User: The target is phosphohistidine phosphatase SixA from an Acidobacteriota bacterium.

Target sequence: MRLYVLRHGIAEDGAGMPDSQRQLTGEGREKLRKVMRQASTAGLQPDFIISSPYVRARQTAAIAVEELGFRGEVSESELLVPYASPHQTWEMLRERRHAAQTLVVGHNPHLSELLCLLTGAHAGAFEMKKAGLACLETFQTGPTPRAMLAWLMTPKSVGA

Starting minibinder: MKVTPEDIAKMKKALSEIKEQVEEKYPGPYGRKMFKKLMKKKPEDFTEDEIEIFLAFEDFGKKL

Co-folded model of the target and the binder:
């Protein structure tokens, strides 16, 4: 299974509103579109898109739907919120082991911890940037995750 | 609407009351290290990314 891990785009500061309701900025949307176009060129054509239920993640997934020509429904999961357990996230992903490509949309610190768990790297080895995209190759459905980081893309790395 | 240093100070007071529970129960060692770092950092020195992460700790704390 090829797993794509996307951190949501740049969002507004939302003093006085729930964090889960903060929305993407215009700049955040524009940079995200550029990252998605480059990812499409690099072979991203997901069979499933799973998003955190937070507004900024859902908006990020909607842009991915547009830019990738995705025809399915985006699923939502509490296992992608900022404080989710990376182990429980991996258990959810194992259930989709027959999918060729899965895209997940989430947040830090959770996504950075998820990358460390999947690759066996030490805590803090990876820093997911807003609209950053990681591509991982997974080979096993066992409870112990085994993945290789194939590449990591940032808005900067694609001229965004 | 910006999150101000005063807002951060209020969140730190609330989180300090449950600090040990957060440090014990927050999933993942990276998040726990970040929590400890941000609880020691002056509110006015928080970066935008650190503010976003700190809001996640506040949400986690409300679920404890």
């Amino acid at each position: 299974m090829r797993l794509y891990v996307l951190r949501h785009g740049i969002a507004e500061d939302g003093a006085g509103m729930p964090d889960s309701q903060r929305q993407l900025t215009g700049e955040g949307r524009e940079k995200l579109r550029k990252v998605m176009r480059q990812a499409s060129t690099a072979g991203l054509q997901p069979d499933f898109i799973i998003s955190s239920p937070y507004v900024r993640a859902r908006q990020t997934a909607a842009i991915a739907v547009e830019e990738l020509g995705f025809r399915g429904e985006v699923s939502e999961s509490e296992l992608l919120v900022p404080y989710a357990s990376p182990h429980q996230t991996w258990e959810m992903l194992r259930e989709r082991r027959h999918a060729a490509q899965t895209l997940v949309v989430g947040h830090n610190p959770h996504l950075s911890e998820l990358l460390c768990l999947l690759t066996g790297a030490h805590a803090g080895a990876f820093e997911m940037k807003k609209a950053g995209l990681a591509c991982l190759e997974t080979f096993q459905t066992g409870p112990t995750p085994r993945a290789m980081l194939a590449w990591l893309m940032t808005p900067k790395s694609v001229g965004a | 609407m910006k999150v101000t240093p005063e807002d951060i100070a209020k969140m730190k007071k609330a989180l300090s009351e449950i600090k040990e529970q957060v440090e014990e129960k927050y999933p993942g060692p990276y998040g726990r290290k970040m929590f400890k770092k941000l609880m020691k950092k002056k509110p006015e020195d928080f970066t935008e990314d650190e503010i976003e992460i700190f809001l996640a700790f506040e949400d986690f704390g409300k679920k404890l």

Advisor: All structures and changes in binding here are predictions, not measurements.

User: How do alanine in place of binder Asp59, leucine in place of Phe60 and proline in place of Lys63 change affinity? Asp59 hydrogen-bonds to target Tyr54 near target Asp19; the others contact target Tyr83.

Advisor: They probably lower it. The mutant has no reliable modelled placement. Lost hydrogen bonds or proline's strain on helix 3 could be responsible.

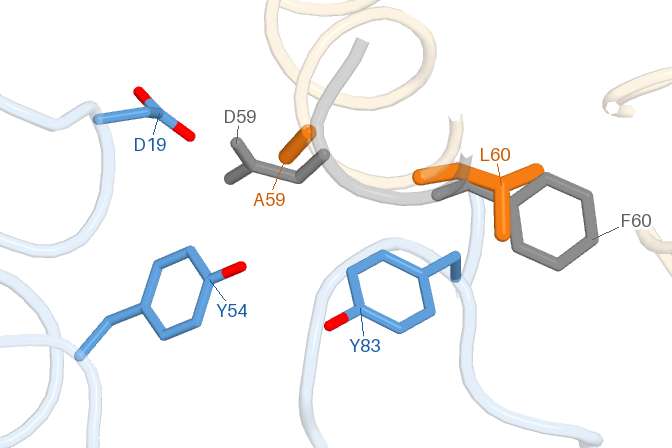
Alanine and leucine in place of Asp59 and Phe60, with old side chains gray, new ones orange, and target Asp19, Tyr54 and Tyr83 blue. Here and below, any dashes link polar atoms that lie close in one sampled model; a bond that most other predictions lack is treated as absent in the text.

User: Weaker or stronger: the binder with just proline in place of Phe60, which rests against target Tyr83?

Advisor: Much weaker, by prediction. Proline removes an aromatic ring and probably distorts helix 3.

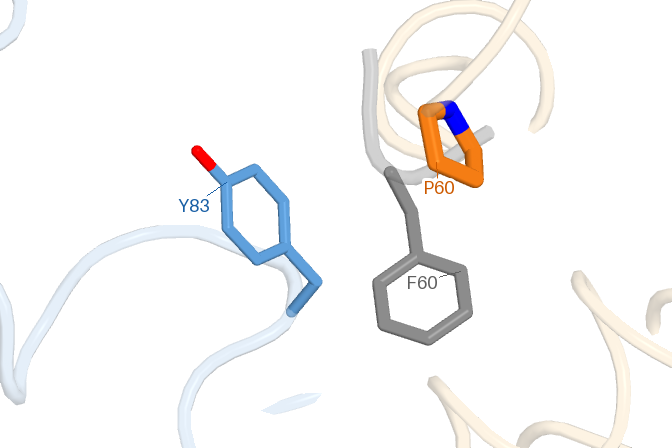
Proline in place of Phe60, overlaid on the earlier pose beside target Tyr83.

User: Should alanine in place of binder Asp7, glutamine in place of Asp49 and tyrosine in place of Phe60 go into affinity maturation? Asp7 grazes target Ala15, Asp49 salt-bridges target Arg7, and Phe60 meets target Tyr83.

Advisor: No; they are predicted to undermine binding badly. Losing the salt bridge is a plausible cause, though that mutation is not isolated.

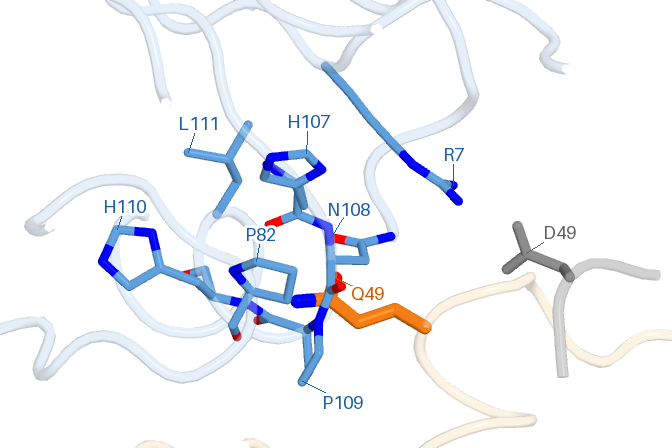
Glutamine in place of Asp49, overlaid on the earlier pose near target Arg7 and Asn108.

User: What does glutamate in place of binder Val3, a loop residue touching target Ala15, do to binding?

Advisor: It sharply weakens predicted binding. A charged group probably suits this small nonpolar contact poorly.

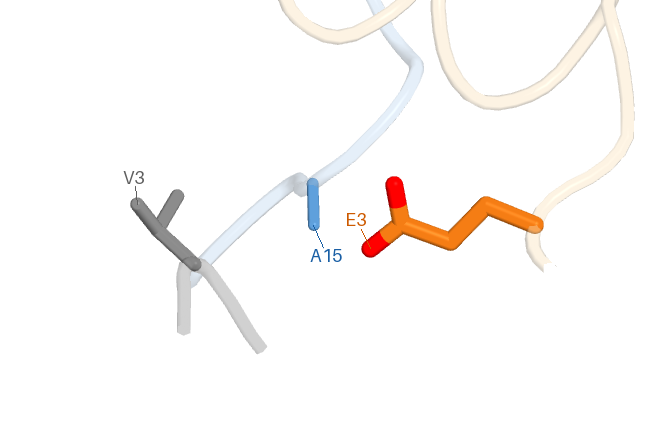
Glutamate in place of Val3, overlaid on the earlier pose beside target Ala15.

User: Is a mutant with glutamate in place of Lys2, isoleucine in place of Val3 and serine in place of Lys19 an improvement? Lys2 brushes target Asp13 and Ala15, Val3 touches that alanine, and Lys19 makes no lasting contact.

Advisor: No, a large predicted step backward. Glutamate may repel target Asp13, or isoleucine may fit poorly, but the new contacts are too uncertain to tell.

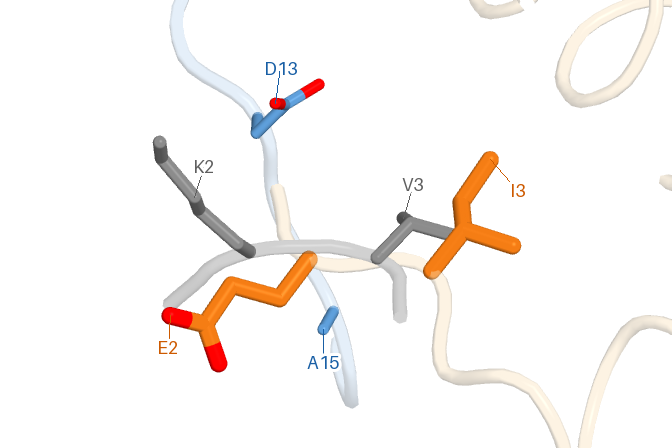
Glutamate and isoleucine in place of Lys2 and Val3, overlaid on the earlier pose near target Asp13 and Ala15.

User: Would histidine in place of binder Pro27, isoleucine in place of Leu55 and leucine in place of Ala56 be a step backward? Pro27 lies against target Ala84 and Ser85, Leu55 against target Asp19, and Ala56 against target Pro82.

Advisor: Yes, computed binding worsens greatly. The binder's loop may need proline's rigidity, or leucine may crowd target Pro82.

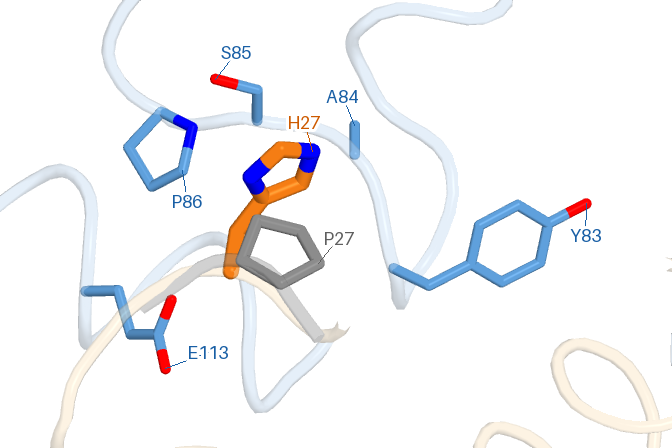
Histidine in place of Pro27, overlaid on the earlier pose near target Ala84 and Ser85.

User: How do phenylalanine in place of binder Val3, glutamate in place of Ala56 and valine in place of Lys63 change affinity? The originals touch target Ala15, Pro82 and Tyr83, respectively.

Advisor: They probably lower it greatly, so the starting design stays. Added bulk, a buried charge or the lost hydrogen bond to target Tyr83 could each contribute.

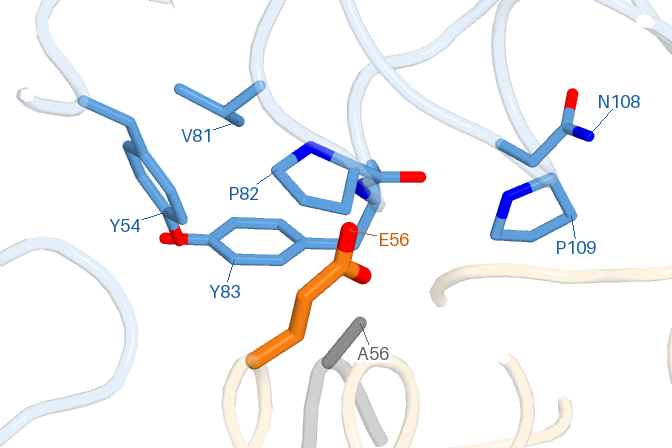
Glutamate in place of Ala56, overlaid on the earlier pose near target Pro82 and Tyr83.

User: Weaker or stronger: the binder with methionine in place of Tyr30, aspartate in place of Glu48 and histidine in place of Leu55? Tyr30, in helix 2, touches target Pro109, Ser112, Glu113, Ala123 and Gly124. Glu48 has no stable partner, and Leu55 meets target Asp19.

Advisor: Much stronger, by prediction, making this the best design so far. Met30 keeps tyrosine's contacts except target Pro109, while Asp48 sits near the like-charged target Asp13. His55 still touches target Asp19, and its polar ring may suit that carboxylate better, although this mutant alone cannot assign credit.

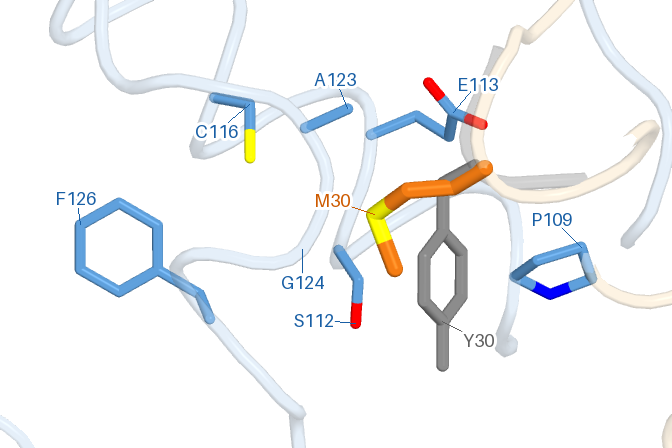
Methionine in place of Tyr30, near target Ser112, Glu113, Ala123 and Gly124.

User: Should phenylalanine in place of binder Tyr26 join those mutations? This loop tyrosine hydrogen-bonds to the backbone of target Pro82 and leans on target Tyr83 and Pro109.

Advisor: Yes; it boosts predicted binding and is carried forward. Phe26 loses the hydrogen bond but keeps both packing partners. Binder Pro27 gains contact with target Tyr83, and binder Glu52 a salt bridge to target Lys130. Dropping the hydroxyl may let the ring settle better.

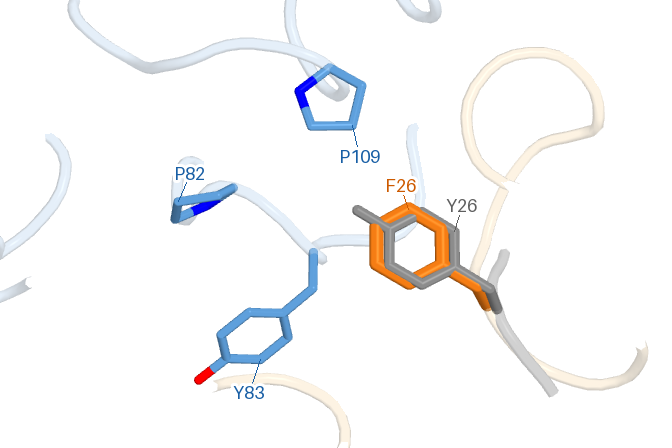
Phenylalanine in place of Tyr26, beside target Pro82, Tyr83 and Pro109.

User: What do tyrosine in place of binder Gly31, tyrosine in place of Glu52 and asparagine in place of Ile53 do to binding? Gly31 skims target Pro109 and Glu113, and Ile53 touches target Asn108. Glu52 salt-bridges target Arg7, Arg22, Arg56 and Lys130 and hydrogen-bonds to target His8.

Advisor: They severely weaken predicted binding. Removing the carboxylate from that positive pocket is a likely cause, though the other mutations may also hurt.

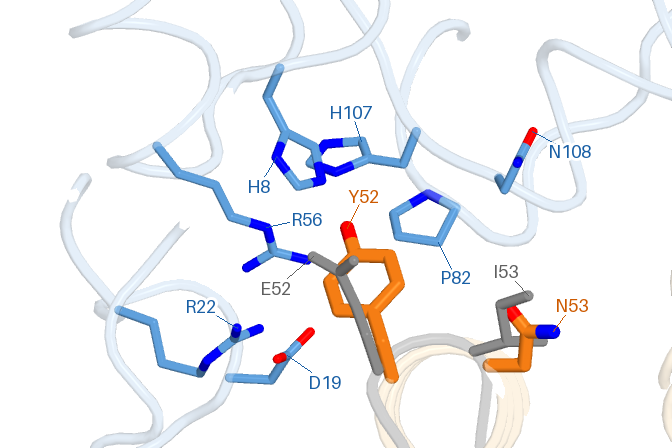
Tyrosine and asparagine in place of Glu52 and Ile53, overlaid on the earlier pose near target His8, Arg22, Arg56 and Asn108.

User: Does phenylalanine in place of binder His55, which contacts target Asp19, improve on the best design so far?

Advisor: No, it is a major predicted setback. Phenylalanine keeps a ring but lacks the polar nitrogens that probably suit the aspartate.

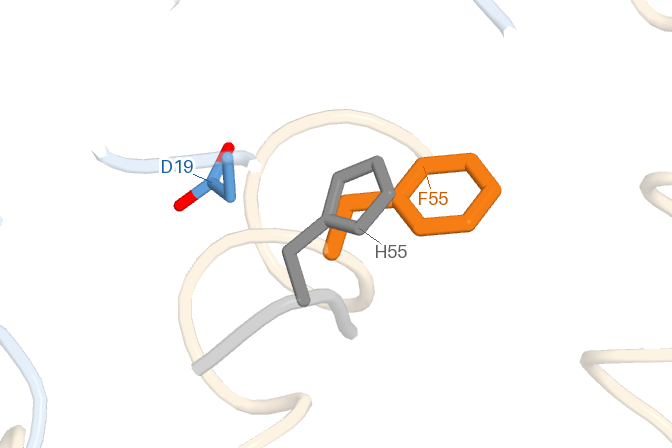
Phenylalanine in place of His55, overlaid on the earlier pose beside target Asp19.

User: Would glutamate in place of binder Met1, alanine in place of Pro27 and tyrosine in place of Lys63 be a step backward? Met1 holds target Ala15 through packing and a backbone hydrogen bond. Pro27 touches target Tyr83, Ala84 and Ser85, and Lys63 also meets that tyrosine.

Advisor: Yes, modelled binding is far worse. No dependable arrangement emerges, so poorer packing by the binder's loops is only a guess.

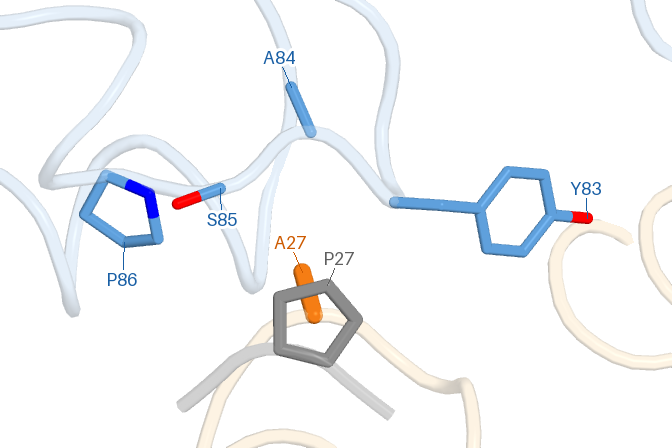
Alanine in place of Pro27, near target Tyr83, Ala84 and Ser85.

User: How do alanine in place of binder Gly31, tyrosine in place of Phe60 and glutamine in place of Lys63 change affinity? Gly31 scarcely reaches target Pro109 and Glu113; the others rest on target Tyr83.

Advisor: They probably raise it, and all three are kept. Ala31 packs against target Pro109, and its backbone hydrogen-bonds to target Glu113. Tyr60 and Gln63 both touch target Tyr83, with glutamine adding a hydrogen bond, while binder Pro27 loses that contact. Alanine may fill a small gap and steady helix 2, but the contributions cannot be separated.

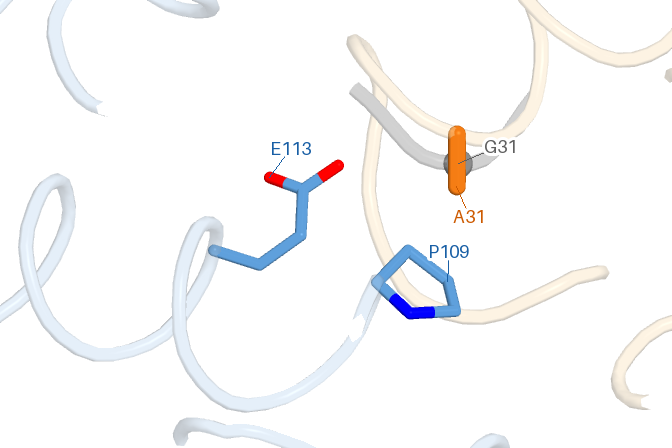
Alanine in place of Gly31, beside target Pro109 and Glu113.

User: Weaker or stronger: the binder with tyrosine in place of Ala56, which lightly touches target Pro82, Tyr83, Asn108 and Pro109?

Advisor: Far weaker, by prediction. Space is probably tight, consistent with the mutants carrying leucine or glutamate here.

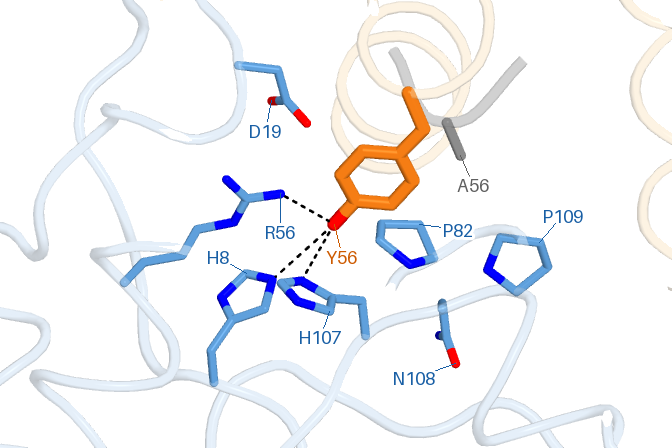
Tyrosine in place of Ala56, near target Pro82, Asn108 and Pro109.

User: Should leucine in place of binder His55, next to target Asp19, go into affinity maturation?

Advisor: No; restoring leucine greatly undermines predicted binding. It touches target Asp19 and Arg22, but binder Phe26 and Ala31 lose target Pro109, and binder Met30 loses target Gly124. This isolates histidine's value: its polarity may help seat the whole binder.

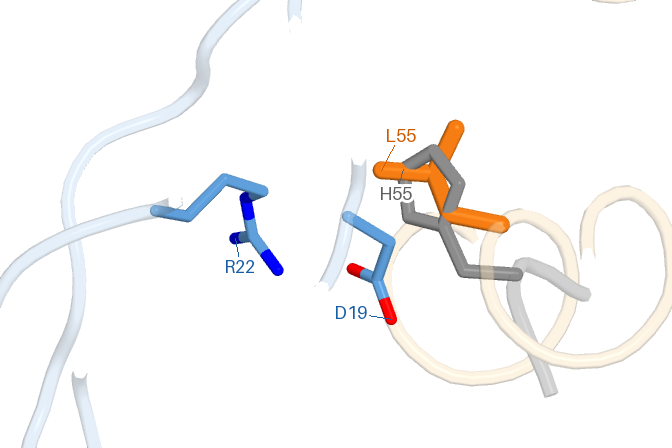
Leucine in place of His55, beside target Asp19 and Arg22.

User: What do isoleucine in place of binder Ala31, arginine in place of Asp59 and glutamate in place of Tyr60 do to binding? Ala31 contacts target Pro109 and Glu113. Asp59 hydrogen-bonds to target Tyr54 and, like Tyr60, touches target Tyr83.

Advisor: They weaken computed binding drastically. Arginine might relieve repulsion from target Asp19, but crowding by isoleucine or lost contacts with the target tyrosines could outweigh that.

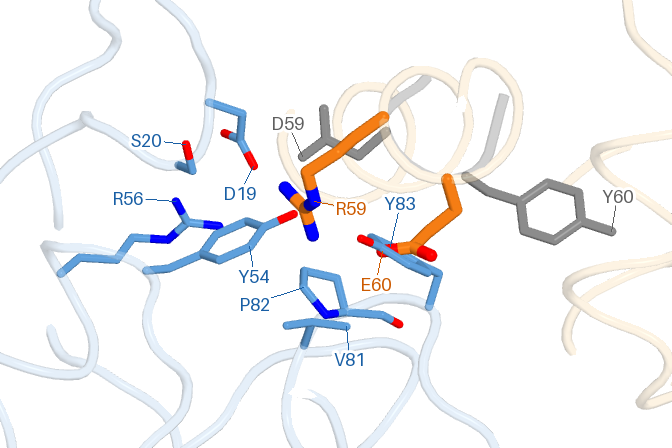
Arginine and glutamate in place of Asp59 and Tyr60, overlaid on the earlier pose near target Asp19, Tyr54 and Tyr83.

User: Which design is best overall?

Advisor: This one: MKVTPEDIAKMKKALSEIKEQVEEKFPGPMARKMFKKLMKKKPEDFTDDEIEIFHAFEDYGKQL

It carries Phe26, Met30, Ala31, Asp48, His55, Tyr60 and Gln63. Its interface is confidently modelled, and its predicted binding is far better than the starting design's.

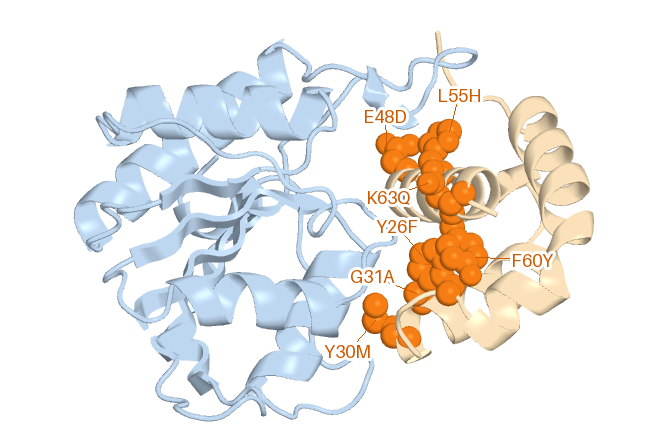
The final complex, with the target pale blue, the binder pale orange and mutated side chains as orange spheres.

User: What does this target want from a binder?

Advisor: The predictions favor acidic residues at binder positions 49 and 52, facing the target's cluster of Arg7, Arg22, Arg56 and Lys130, though neither is mutated alone. Single mutations support histidine at 55 against target Asp19, phenylalanine at 26 against target Tyr83 and Pro109, valine at 3 beside target Ala15, and a small alanine at 56.

Less directly, they favor proline at binder position 27, methionine at 30 and alanine at 31, along with aspartate at 59, an aromatic ring at 60 and glutamine at 63 around target Tyr83. They disfavor proline in helix 3, glutamate at 3, nonpolar side chains at 55, bulk at 56 and probably 31, and removing the acids that face the positive pocket.